A tryptophan sits in a loop of the target, threonylcarbamoyl-AMP synthase from Staphylococcaceae, just past a helix that mixes acidic and hydrophobic side chains. The binder is an 89-residue minibinder. Every structure and every statement about binding here comes from computation, not measurement.

Target sequence: MTKIWKITEADLTNADNQEALLEQLEEIKIAFTYGEIIGIPTETVYGLAADARNSEAINKIFSAKGRPGDNPLIIHIHDISQLEDFTAVLDERVLSLMEAFWPGPISFILPLTGDYLSSTAVAELDSVAVRMPSHPVGRKILQHADMPLAAPSANISGKPSPTNAQHVIDDLEDRVYGVVDSESAIYGIESTVLDCTQFPYRIARPGAVTKEQLEAVLESAVDTVSSQTDKPISPGMKYKHYAPSQPLIVIEGGINNNTKLPVERTQKVGIIAPETSREFIGEDIQFISLCRDRNSYREAARNLYSALRIMDNSDVDIIFIHGFDKVPESEGLMNRIYKATGNEVIQGG

Starting binder: DEEKEEFRRRMERILRFLKFRLPEDDYEFLKSIMDELLNDPNIRILDLDFWWDQLIDEDGRKVTFYIVQFLIRINGKLLKSTVIFEKKR

The predicted pose of the binder on its target:
Amino acid sequence: MTKIWKITEADLTNADNQEALLEQLEEIKIAFTYGEIIGIPTETVYGLAADARNSEAINKIFSAKGRPGDNPLIIHIHDISQLEDFTAVLDERVLSLMEAFWPGPISFILPLTGDYLSSTAVAELDSVAVRMPSHPVGRKILQHADMPLAAPSANISGKPSPTNAQHVIDDLEDRVYGVVDSESAIYGIESTVLDCTQFPYRIARPGAVTKEQLEAVLESAVDTVSSQTDKPISPGMKYKHYAPSQPLIVIEGGINNNTKLPVERTQKVGIIAPETSREFIGEDIQFISLCRDRNSYREAARNLYSALRIMDNSDVDIIFIHGFDKVPESEGLMNRIYKATGNEVIQGG
Amino acid sequence: DEEKEEFRRRMERILRFLKFRLPEDDYEFLKSIMDELLNDPNIRILDLDFWWDQLIDEDGRKVTFYIVQFLIRINGKLLKSTVIFEKKR
Repeated sequence: MTKIWKITEADLTNADNQEALLEQLEEIKIAFTYGEIIGIPTETVYGLAADARNSEAINKIFSAKGRPGDNPLIIHIHDISQLEDFTAVLDERVLSLMEAFWPGPISFILPLTGDYLSSTAVAELDSVAVRMPSHPVGRKILQHADMPLAAPSANISGKPSPTNAQHVIDDLEDRVYGVVDSESAIYGIESTVLDCTQFPYRIARPGAVTKEQLEAVLESAVDTVSSQTDKPISPGMKYKHYAPSQPLIVIEGGINNNTKLPVERTQKVGIIAPETSREFIGEDIQFISLCRDRNSYREAARNLYSALRIMDNSDVDIIFIHGFDKVPESEGLMNRIYKATGNEVIQGG
Repeated sequence: DEEKEEFRRRMERILRFLKFRLPEDDYEFLKSIMDELLNDPNIRILDLDFWWDQLIDEDGRKVTFYIVQFLIRINGKLLKSTVIFEKKR
């Protein structure tokens, strides 16, 4: 029977609750110590966490998610000095980035040293991805446990990442020891990943911390995988990550008065778009509002995976999603949208 | 005991991180508080939290603050104490 701990940000500061809070945190720590796996909140997405030093616990994560055990996990810490246990002496430039953006929605790939972490957690690589998350309850769990926690997103492999406890329960109830039910993720997409194993540093995965923000702190260029174009790869390549079961197609530029959807009259259509798009959409179309308007990138990112999960469960045959403008603030959002669509796009008009 | 030894290790990690990030007087003050908590037999340390935050001052500059929070029991009474330090310039 999956255990549920209800712990809110308000509980952290409630003087009347501190002993009860500590009892819950101790239960969670003991469970990690015995190799159990627990869904925990972060500001980006919910993570399925285990003691990063315990290979058996790490294997439980892969088994629960239905995921091959050859993928490295991101190590979550609460105290930057924990890095001394498993990384080399850090470049001052890396420390400056950490101080600027941690706690927060960014992970750093660093050179791995020693054998402190499970080799399974790092996929036997000579590098490790590390993050200090900012979710108040997630941070409290990490602080009390005082151990490195390896955690991928807490979803069944292939489904959209979870942004609240109910998503984790829907996917993983009876496959995990417990779930901490707390406030939903505020960023909604996975952390930015910056590869710091060589200079210049390179963004391995875009997220809420932008290339421009990183360059401002470094006062130097940051590389990307695709510096020439952010467009999806060839339409013939289908890499569906974070996806609903129905076809999902991007409307580049969004829907307007002139948009003609390439659908049969008998197909039930769903649309995920800013609220301002609703006026262009017929009453026989299922509409999910992602955000207020076409410039509401953070709100759209926060709601993306929840909207995809709702449409997955809807009685629609085909789903269209708004293609946001290409700006630094939308890069992480659009990266996940394109991955969810398998690079299928149409023009809004 | 083992609980106090665990907190001693956590405190030492915090102090190493802050040693060159705080003015010397602030560092020594924090160290003296931590030593007092560890060595007083009437104090039981229940929890220790450490984080930092950044604010923008009226000149548009980022200012970093370090926050250390203790939850202790002293003479049967539960007390939560927070100490906040500004990063040295």

Each variant is made from the parent, meaning the best design at that point, and all changes are to binder residues.

## Variant 1: position 50

The change p.Phe50Glu puts an acid in place of an aromatic ring on the first strand. The starting binder has no reliable placement on the target, so its contacts are unknown. Versus the parent, this variant is predicted to be the weaker binder. It cannot be placed either, which leaves the loss unexplained.

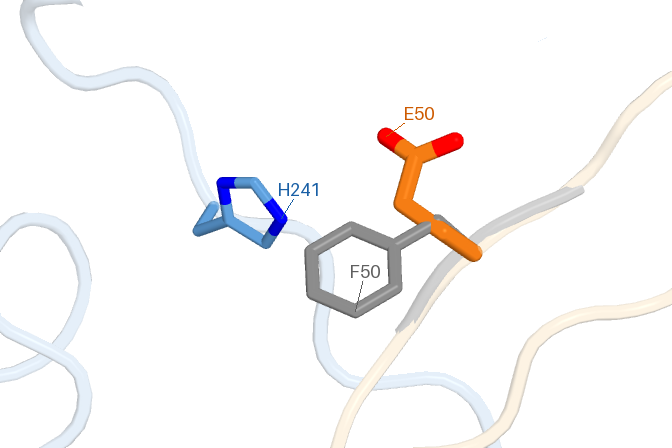
Close-up of p.Phe50Glu with target His241, the old binder laid onto the new pose; in the close-ups, old side chains are gray, new ones orange and target residues blue. The close-ups each come from a single predicted structure, whose polar contacts are dashed; the discussion ignores those that don't recur across predictions.

## Variant 2: two tyrosines, two arginines

Here p.Phe17Tyr in the first helix joins p.Phe50Tyr, p.Trp51Arg and p.Gln54Arg on the first strand, all at positions without known partners. Should the binder carry these changes, its predicted affinity holds about steady, and they are not kept.

The variant does take a definite pose. Binder Tyr17 lies against target Ile80 and hydrogen bonds to target Glu99, which binder Arg54 also touches. Binder Tyr50 makes backbone hydrogen bonds with target Arg139 and Gln143. Binder Arg51, however, presses against target Arg139, and repulsion between the positive charges may offset any gains.

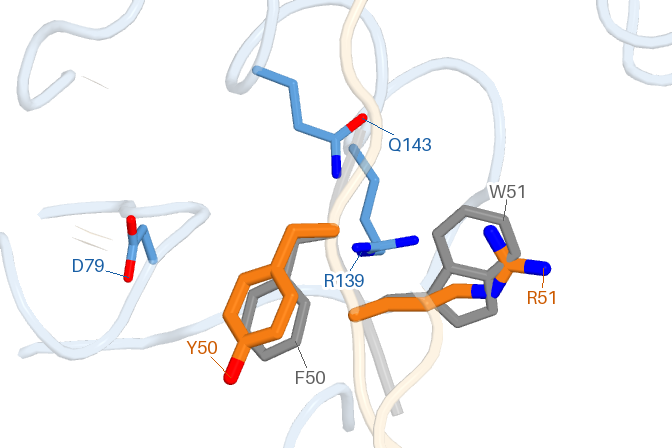
The changes p.Phe50Tyr and p.Trp51Arg, with target Asp79, Arg139 and Gln143.

## Variant 3: position 21

In the first helix, p.Arg21Lys keeps the charge but trades a guanidinium group, whose partners are unknown, for an amine. This variant is modelled as binding less tightly than the parent. Neither docks convincingly, so no contact accounts for the difference.

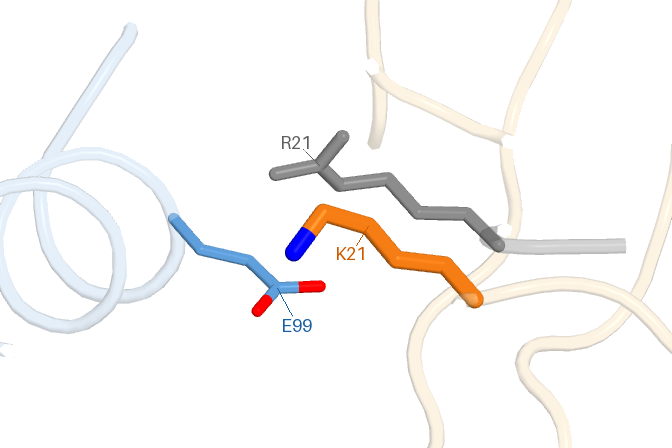
The change p.Arg21Lys, with target Glu99.

## Variant 4: position 87

The change p.Lys87Glu reverses a charge in a loop near the binder's C terminus, where no contact can be assigned. Adding it is expected to weaken binding. The pose remains uncertain, though an extra carboxylate may be a poor match for acidic parts of the target.

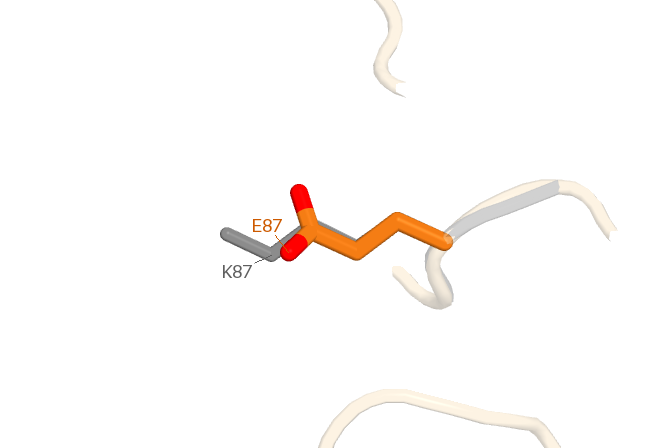
The change p.Lys87Glu, with the old binder laid onto the new pose and no target residue close enough to draw.

## Variant 5: position 10

With p.Arg10Ser, a long basic side chain in the first helix, again without established partners, becomes short and neutral. The resulting complex is predicted to hold together less tightly than the parent's. Lost charge or serine's lower helix propensity could matter, but there is no trustworthy pose to support either idea.

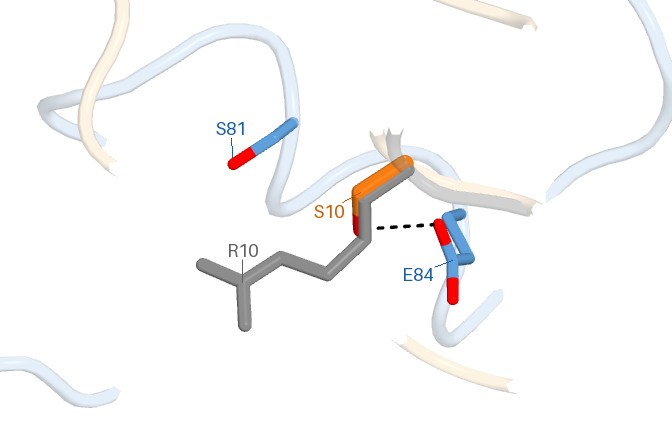
The change p.Arg10Ser with target Ser81 and Glu84, the old binder laid onto the new pose.

## Variant 6: position 66

On the second strand, p.Tyr66His replaces a phenol of unknown contacts with a smaller, more polar ring. Versus the parent, this variant is computed to be the weaker binder. Its placement is unresolved, and so is the cause.

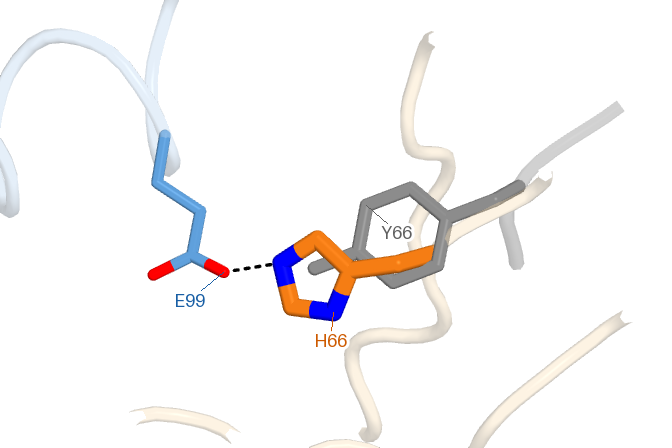
The change p.Tyr66His, with target Glu99.

## Variant 7: positions 16, 17, 54 and 78

This variant combines p.Arg16Glu and p.Phe17Met in the first helix, p.Gln54Leu on the first strand and p.Leu78Gly on the third. None of the old residues has a defined partner. With all four changes, predicted affinity falls, and the starting binder remains the parent. No dependable pose emerges, and the loss cannot be traced to any one change.

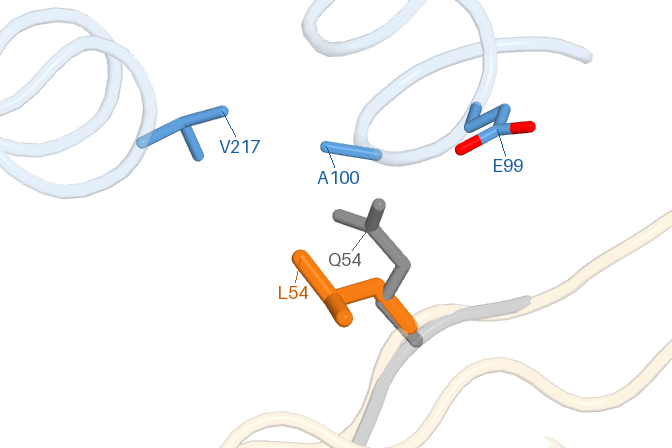
The change p.Gln54Leu with target Glu99, Ala100 and Val217, the old binder laid onto the new pose.

## Variant 8: positions 21, 23, 51 and 56

The changes are p.Arg21Tyr in the first helix, p.Pro23Arg in the following loop, and p.Trp51Phe and p.Ile56Glu on the first strand. What the old residues touch is unknown. This variant is predicted to bind far more tightly than the parent, and all four changes are carried forward.

The binder now has a clear pose, with its Tyr21 resting on target Leu95. Binder Phe51 only grazes target Arg139, while binder Arg23 and Glu56 make no lasting contact. An aromatic ring plausibly suits the leucine better than a charged side chain does, but the other changes could act through the binder's fold, so none can take the credit alone.

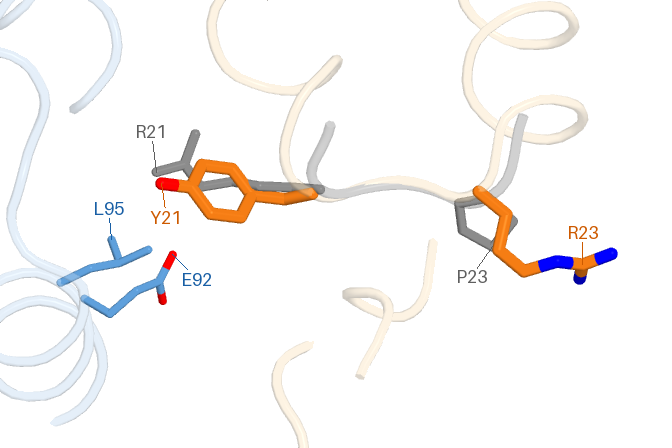
The changes p.Arg21Tyr and p.Pro23Arg with target Glu92 and Leu95, the old binder laid onto the new pose.

## Variant 9: position 64

The change p.Thr64Ile removes the hydroxyl from a second-strand residue that touches and hydrogen bonds to target Glu99. Adding it should make little difference to predicted binding, and it is not kept.

Binder Ile64 still touches the glutamate, but the hydrogen bond is gone, as is the contact from binder Gln54. That bond appears dispensable, perhaps because another beta-branched side chain fills the space and suits the strand.

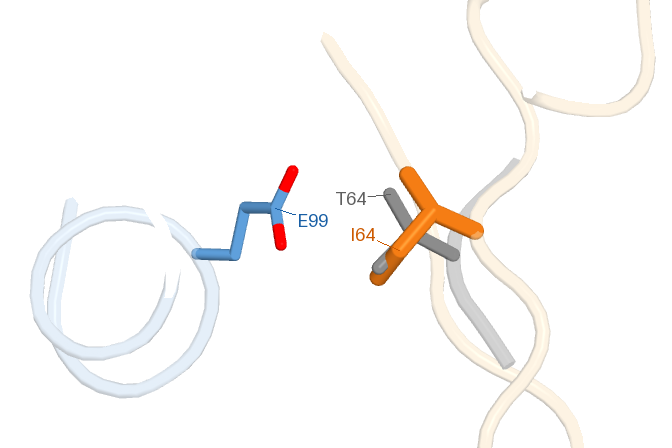
The change p.Thr64Ile, with target Glu99.

## Variant 10: position 20

In the first helix, p.Phe20Arg replaces a ring that has no consistent contact with the target. The complex is predicted to be tighter than the parent's, and this variant becomes the parent.

Binder Arg20 forms a salt bridge with target Glu84 and lies against target Val89. Nearby, binder Arg16 gains a salt bridge with target Asp85, and binder Phe17 gains contact with target Glu84. In exchange, binder Leu48 loses a backbone hydrogen bond with target Gln143, and binder Asp49 lets go of target Arg139 and Gln143. The likely benefit is that an idle position now offers both a complementary charge and an aliphatic stem, seating the helix along an acidic stretch.

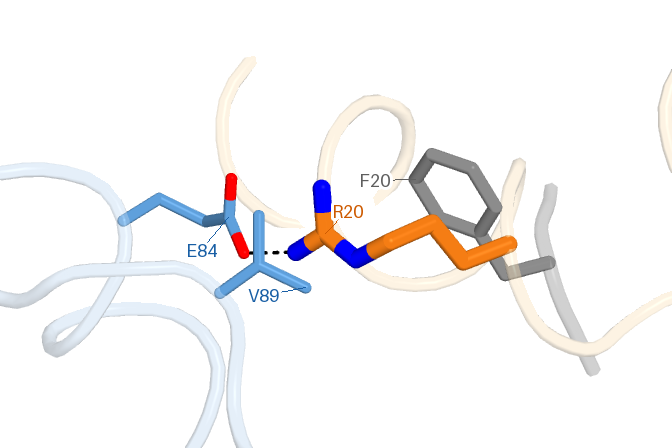
The change p.Phe20Arg, with target Glu84 and Val89.

## Variant 11: positions 16, 17, 20 and 66

This variant carries p.Arg16Val, p.Phe17Met, p.Arg20Ile and p.Tyr66Met. In the parent, the two arginines pair with target Asp85 and Glu84, the phenylalanine covers target Ile80, Ser81 and Glu84, and the tyrosine hydrogen bonds to target Glu99. Versus the parent, this is predicted to be a much weaker binder.

It has no reliable pose. Nonpolar side chains cannot replace the salt bridges or the hydroxyl's bond to a carboxylate, which may explain the loss, though the individual effects cannot be separated.

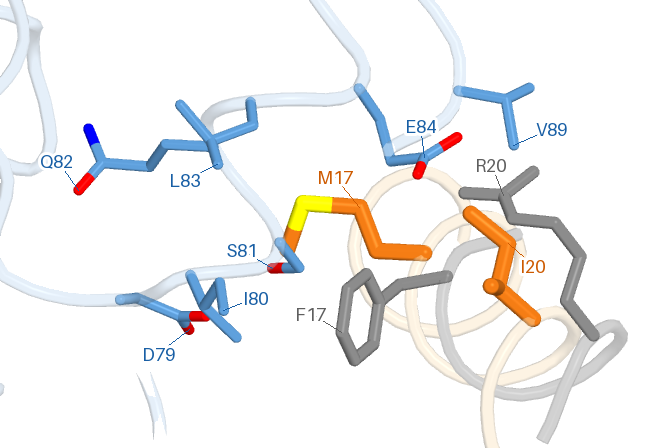
The changes p.Phe17Met and p.Arg20Ile with target Asp79 through Glu84 and Val89, the variant laid onto the parent's pose.

## Variant 12: positions 13, 14, 52 and 64

Here p.Arg13Lys and p.Ile14Leu in the first helix accompany p.Trp52Leu and p.Thr64Tyr on the strands. Binder Arg13 forms salt bridges with target Asp79 and Asp146 and hydrogen bonds to target Ser81, while binder Ile14 only brushes target Asp79 and Ser81. Binder Trp52 nestles among target Ile80, Glu99, Trp102 and Met132, hydrogen bonding to the glutamate's backbone, and binder Thr64 bonds to the same residue. Should the binder carry these changes, its computed affinity falls sharply.

The placement becomes uncertain. Lysine probably cannot span as many partners as arginine, and leucine lacks the indole's breadth and donor, but the bulkier tyrosine could also contribute.

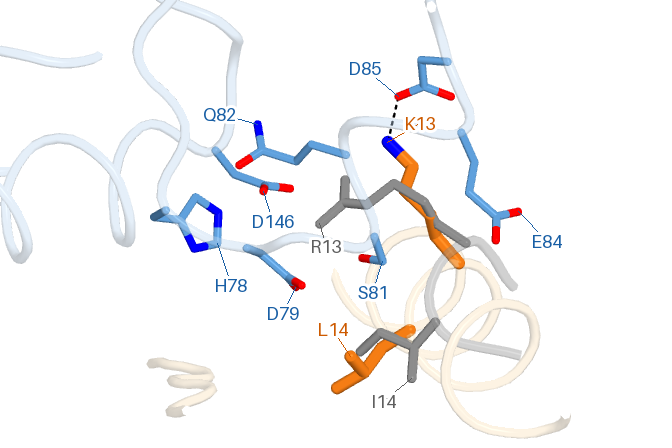
The changes p.Arg13Lys and p.Ile14Leu, with target His78, Asp79, Ser81, Gln82, Glu84, Asp85 and Asp146.

## Variant 13: positions 16, 20, 47 and 52

The changes p.Arg16Lys, p.Arg20Lys, p.Asp47Glu and p.Trp52Phe each stay within a chemical class. The arginines pair with target Asp85 and Glu84, the first-strand aspartate scarcely reaches target Lys140, and the tryptophan occupies the patch beside target Trp102. This variant is modelled as binding far less tightly than the parent.

No clear pose survives, so preserving charge and aromaticity seems insufficient. Phenylalanine cannot donate the indole's hydrogen bond, and lysine pairs with carboxylates in a different geometry, though neither effect is isolated here.

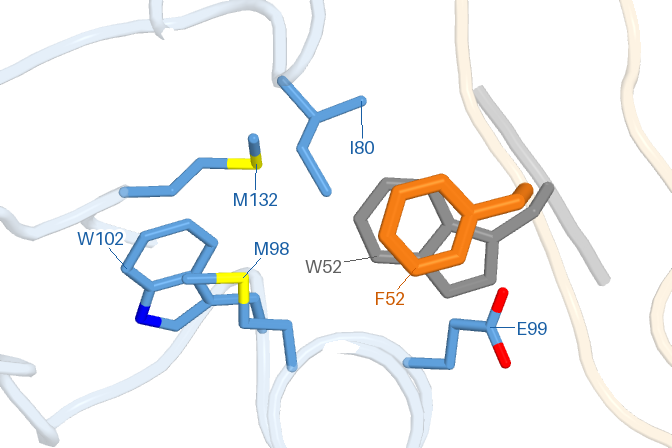
The change p.Trp52Phe with target Ile80, Met98, Glu99, Trp102 and Met132, the variant laid onto the parent's pose.

## Variant 14: leucine at position 17

On its own, p.Phe17Leu replaces the ring lying over target Ile80, Ser81 and Glu84 with a smaller, branched side chain. Adding it is expected to make binding much weaker.

Binder Leu17 still touches target Ile80 and Ser81 but misses Glu84. Also lost are the contacts of binder Arg16, Arg20 and Phe50 with target Asp85, Val89 and Ile80, respectively. Binder Arg10 and Trp52 gain hydrogen bonds to the backbones of target Gln143 and Trp102, and binder Asp49 pairs with target Arg139, apparently without compensating. The phenyl ring probably helps position its neighbours as well as making contacts itself.

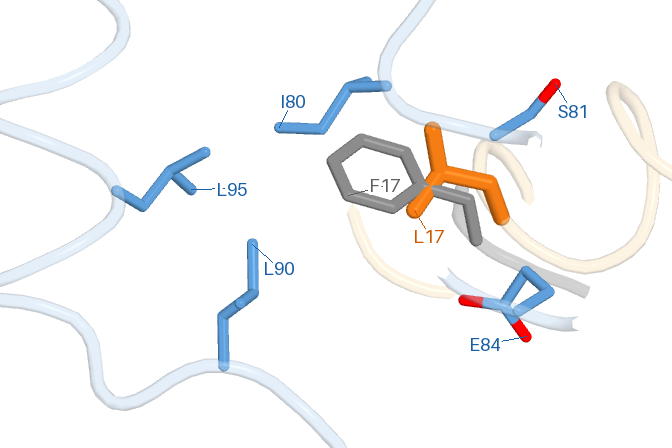
The change p.Phe17Leu, with target Ile80, Ser81, Glu84, Leu90 and Leu95.

## Variant 15: positions 17, 20, 21 and 47

This variant combines p.Phe17His, p.Arg20Asn, p.Tyr21Phe and p.Asp47Trp. Together, the three old helix residues contact target Ile80, Ser81, Glu84, Val89 and Leu95, while the aspartate skims target Lys140. The complex is predicted to be far looser than the parent's.

The binder can no longer be placed with confidence. Histidine is more polar than phenylalanine, and asparagine cannot form a salt bridge. Both are plausible causes, but the other two changes cannot be excluded.

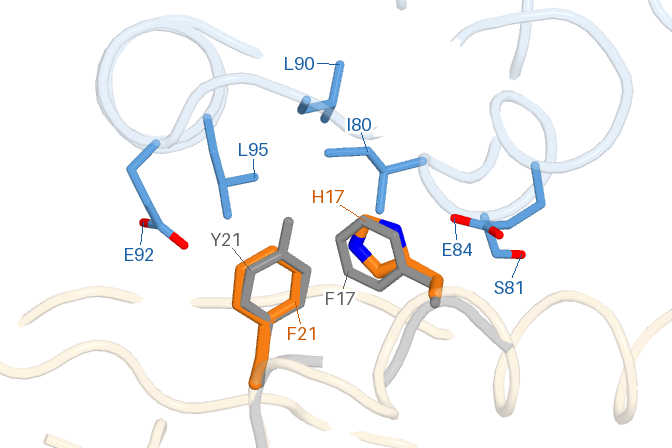
The changes p.Phe17His and p.Tyr21Phe with target Ile80, Ser81, Glu84, Leu90, Glu92 and Leu95, the variant laid onto the parent's pose.

## Variant 16: arginine at position 87

The change p.Lys87Arg alters a loop residue that forms salt bridges with target Glu92 and Glu99. Versus the parent, this variant is predicted to be about as good a binder, and the lysine stays.

Binder Arg87 keeps both bridges and adds packing against target Leu95 and Glu99, to no evident benefit. Taken with the earlier p.Lys87Glu result, this suggests that positive charge matters more here than shape.

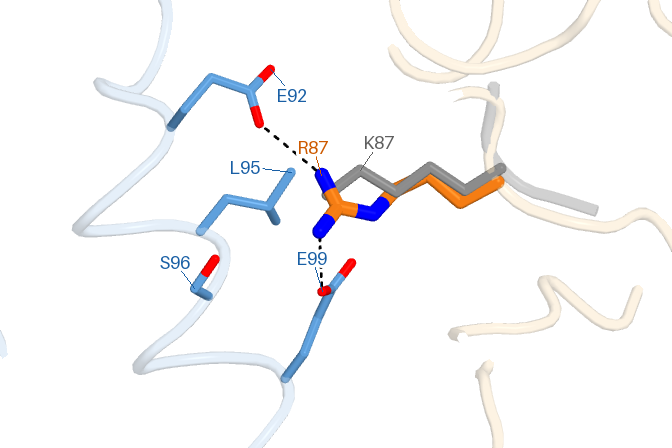
The change p.Lys87Arg, with target Glu92, Leu95, Ser96 and Glu99.

## Variant 17: tyrosine at position 17

The change p.Phe17Tyr adds a hydroxyl to the ring that contacts target Ile80, Ser81 and Glu84. Should the binder carry it, predicted affinity drops steeply.

The binder takes a different pose, with its Tyr17 against target Ile80 and Leu95 and hydrogen bonded to target Glu84. The hydroxyl may not fit the parent's arrangement. The same change brings no net penalty in variant 2, but there it has three companions and no settled parent pose to disturb.

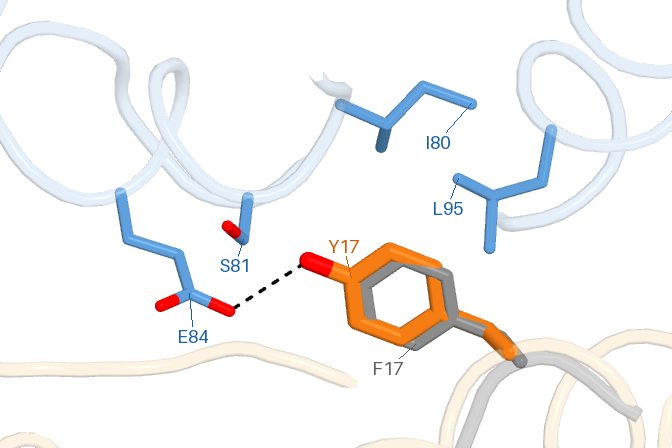
The change p.Phe17Tyr with target Ile80, Ser81, Glu84 and Leu95, the old binder laid onto the new pose.

## The resulting design

The best design is variant 10, which carries p.Phe20Arg, p.Arg21Tyr, p.Pro23Arg, p.Trp51Phe and p.Ile56Glu. It has a confidently modelled interface and is predicted to bind far better than the starting binder.

Final sequence: DEEKEEFRRRMERILRFLKRYLREDDYEFLKSIMDELLNDPNIRILDLDFFWDQLEDEDGRKVTFYIVQFLIRINGKLLKSTVIFEKKR

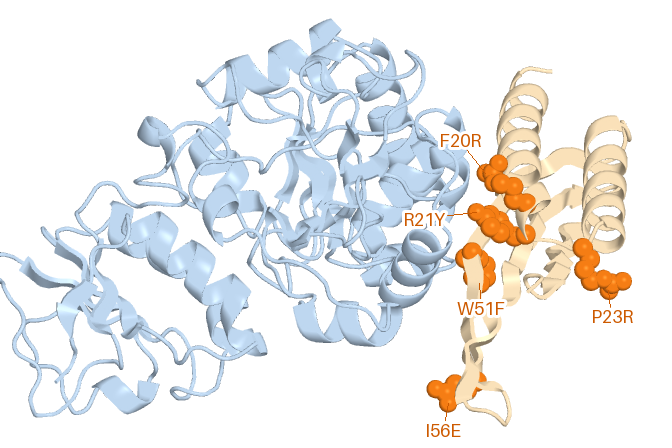
The whole final complex, with the target pale blue, the binder pale orange and side chains that differ from the start as orange spheres.

## What this target wants

The predictions favor a binder that covers a hydrophobic patch with aromatic rings and meets the surrounding acids with positive charge. On the first helix, binder Arg10, Arg13, Arg16 and Arg20 engage target Asp79, Glu84, Asp85 and Asp146, while binder Glu6 pairs with target Lys29. Binder position 87 appears to need a base, either lysine or arginine, facing target Glu92 and Glu99.

Among the binder's aromatics, Phe17 and Phe50 cover target Ile80, Tyr21 meets target Leu95, and Trp52 reaches target Trp102 and Met132. Binder Gln54, Thr64 and Tyr66 gather around target Glu99, with isoleucine tolerated at position 64.

Single changes give the clearest support to binder Phe17 and Arg20, whereas the case for Arg13, Arg16, Tyr21 and Trp52 rests on contacts and combined changes. The predictions argue against leucine or tyrosine at position 17 and against replacing several interface arginines and aromatics at once, even with close relatives. More tentatively, since these results lack a settled pose, they disfavor glutamate at 50 or 87, serine at 10, lysine at 21 and histidine at 66.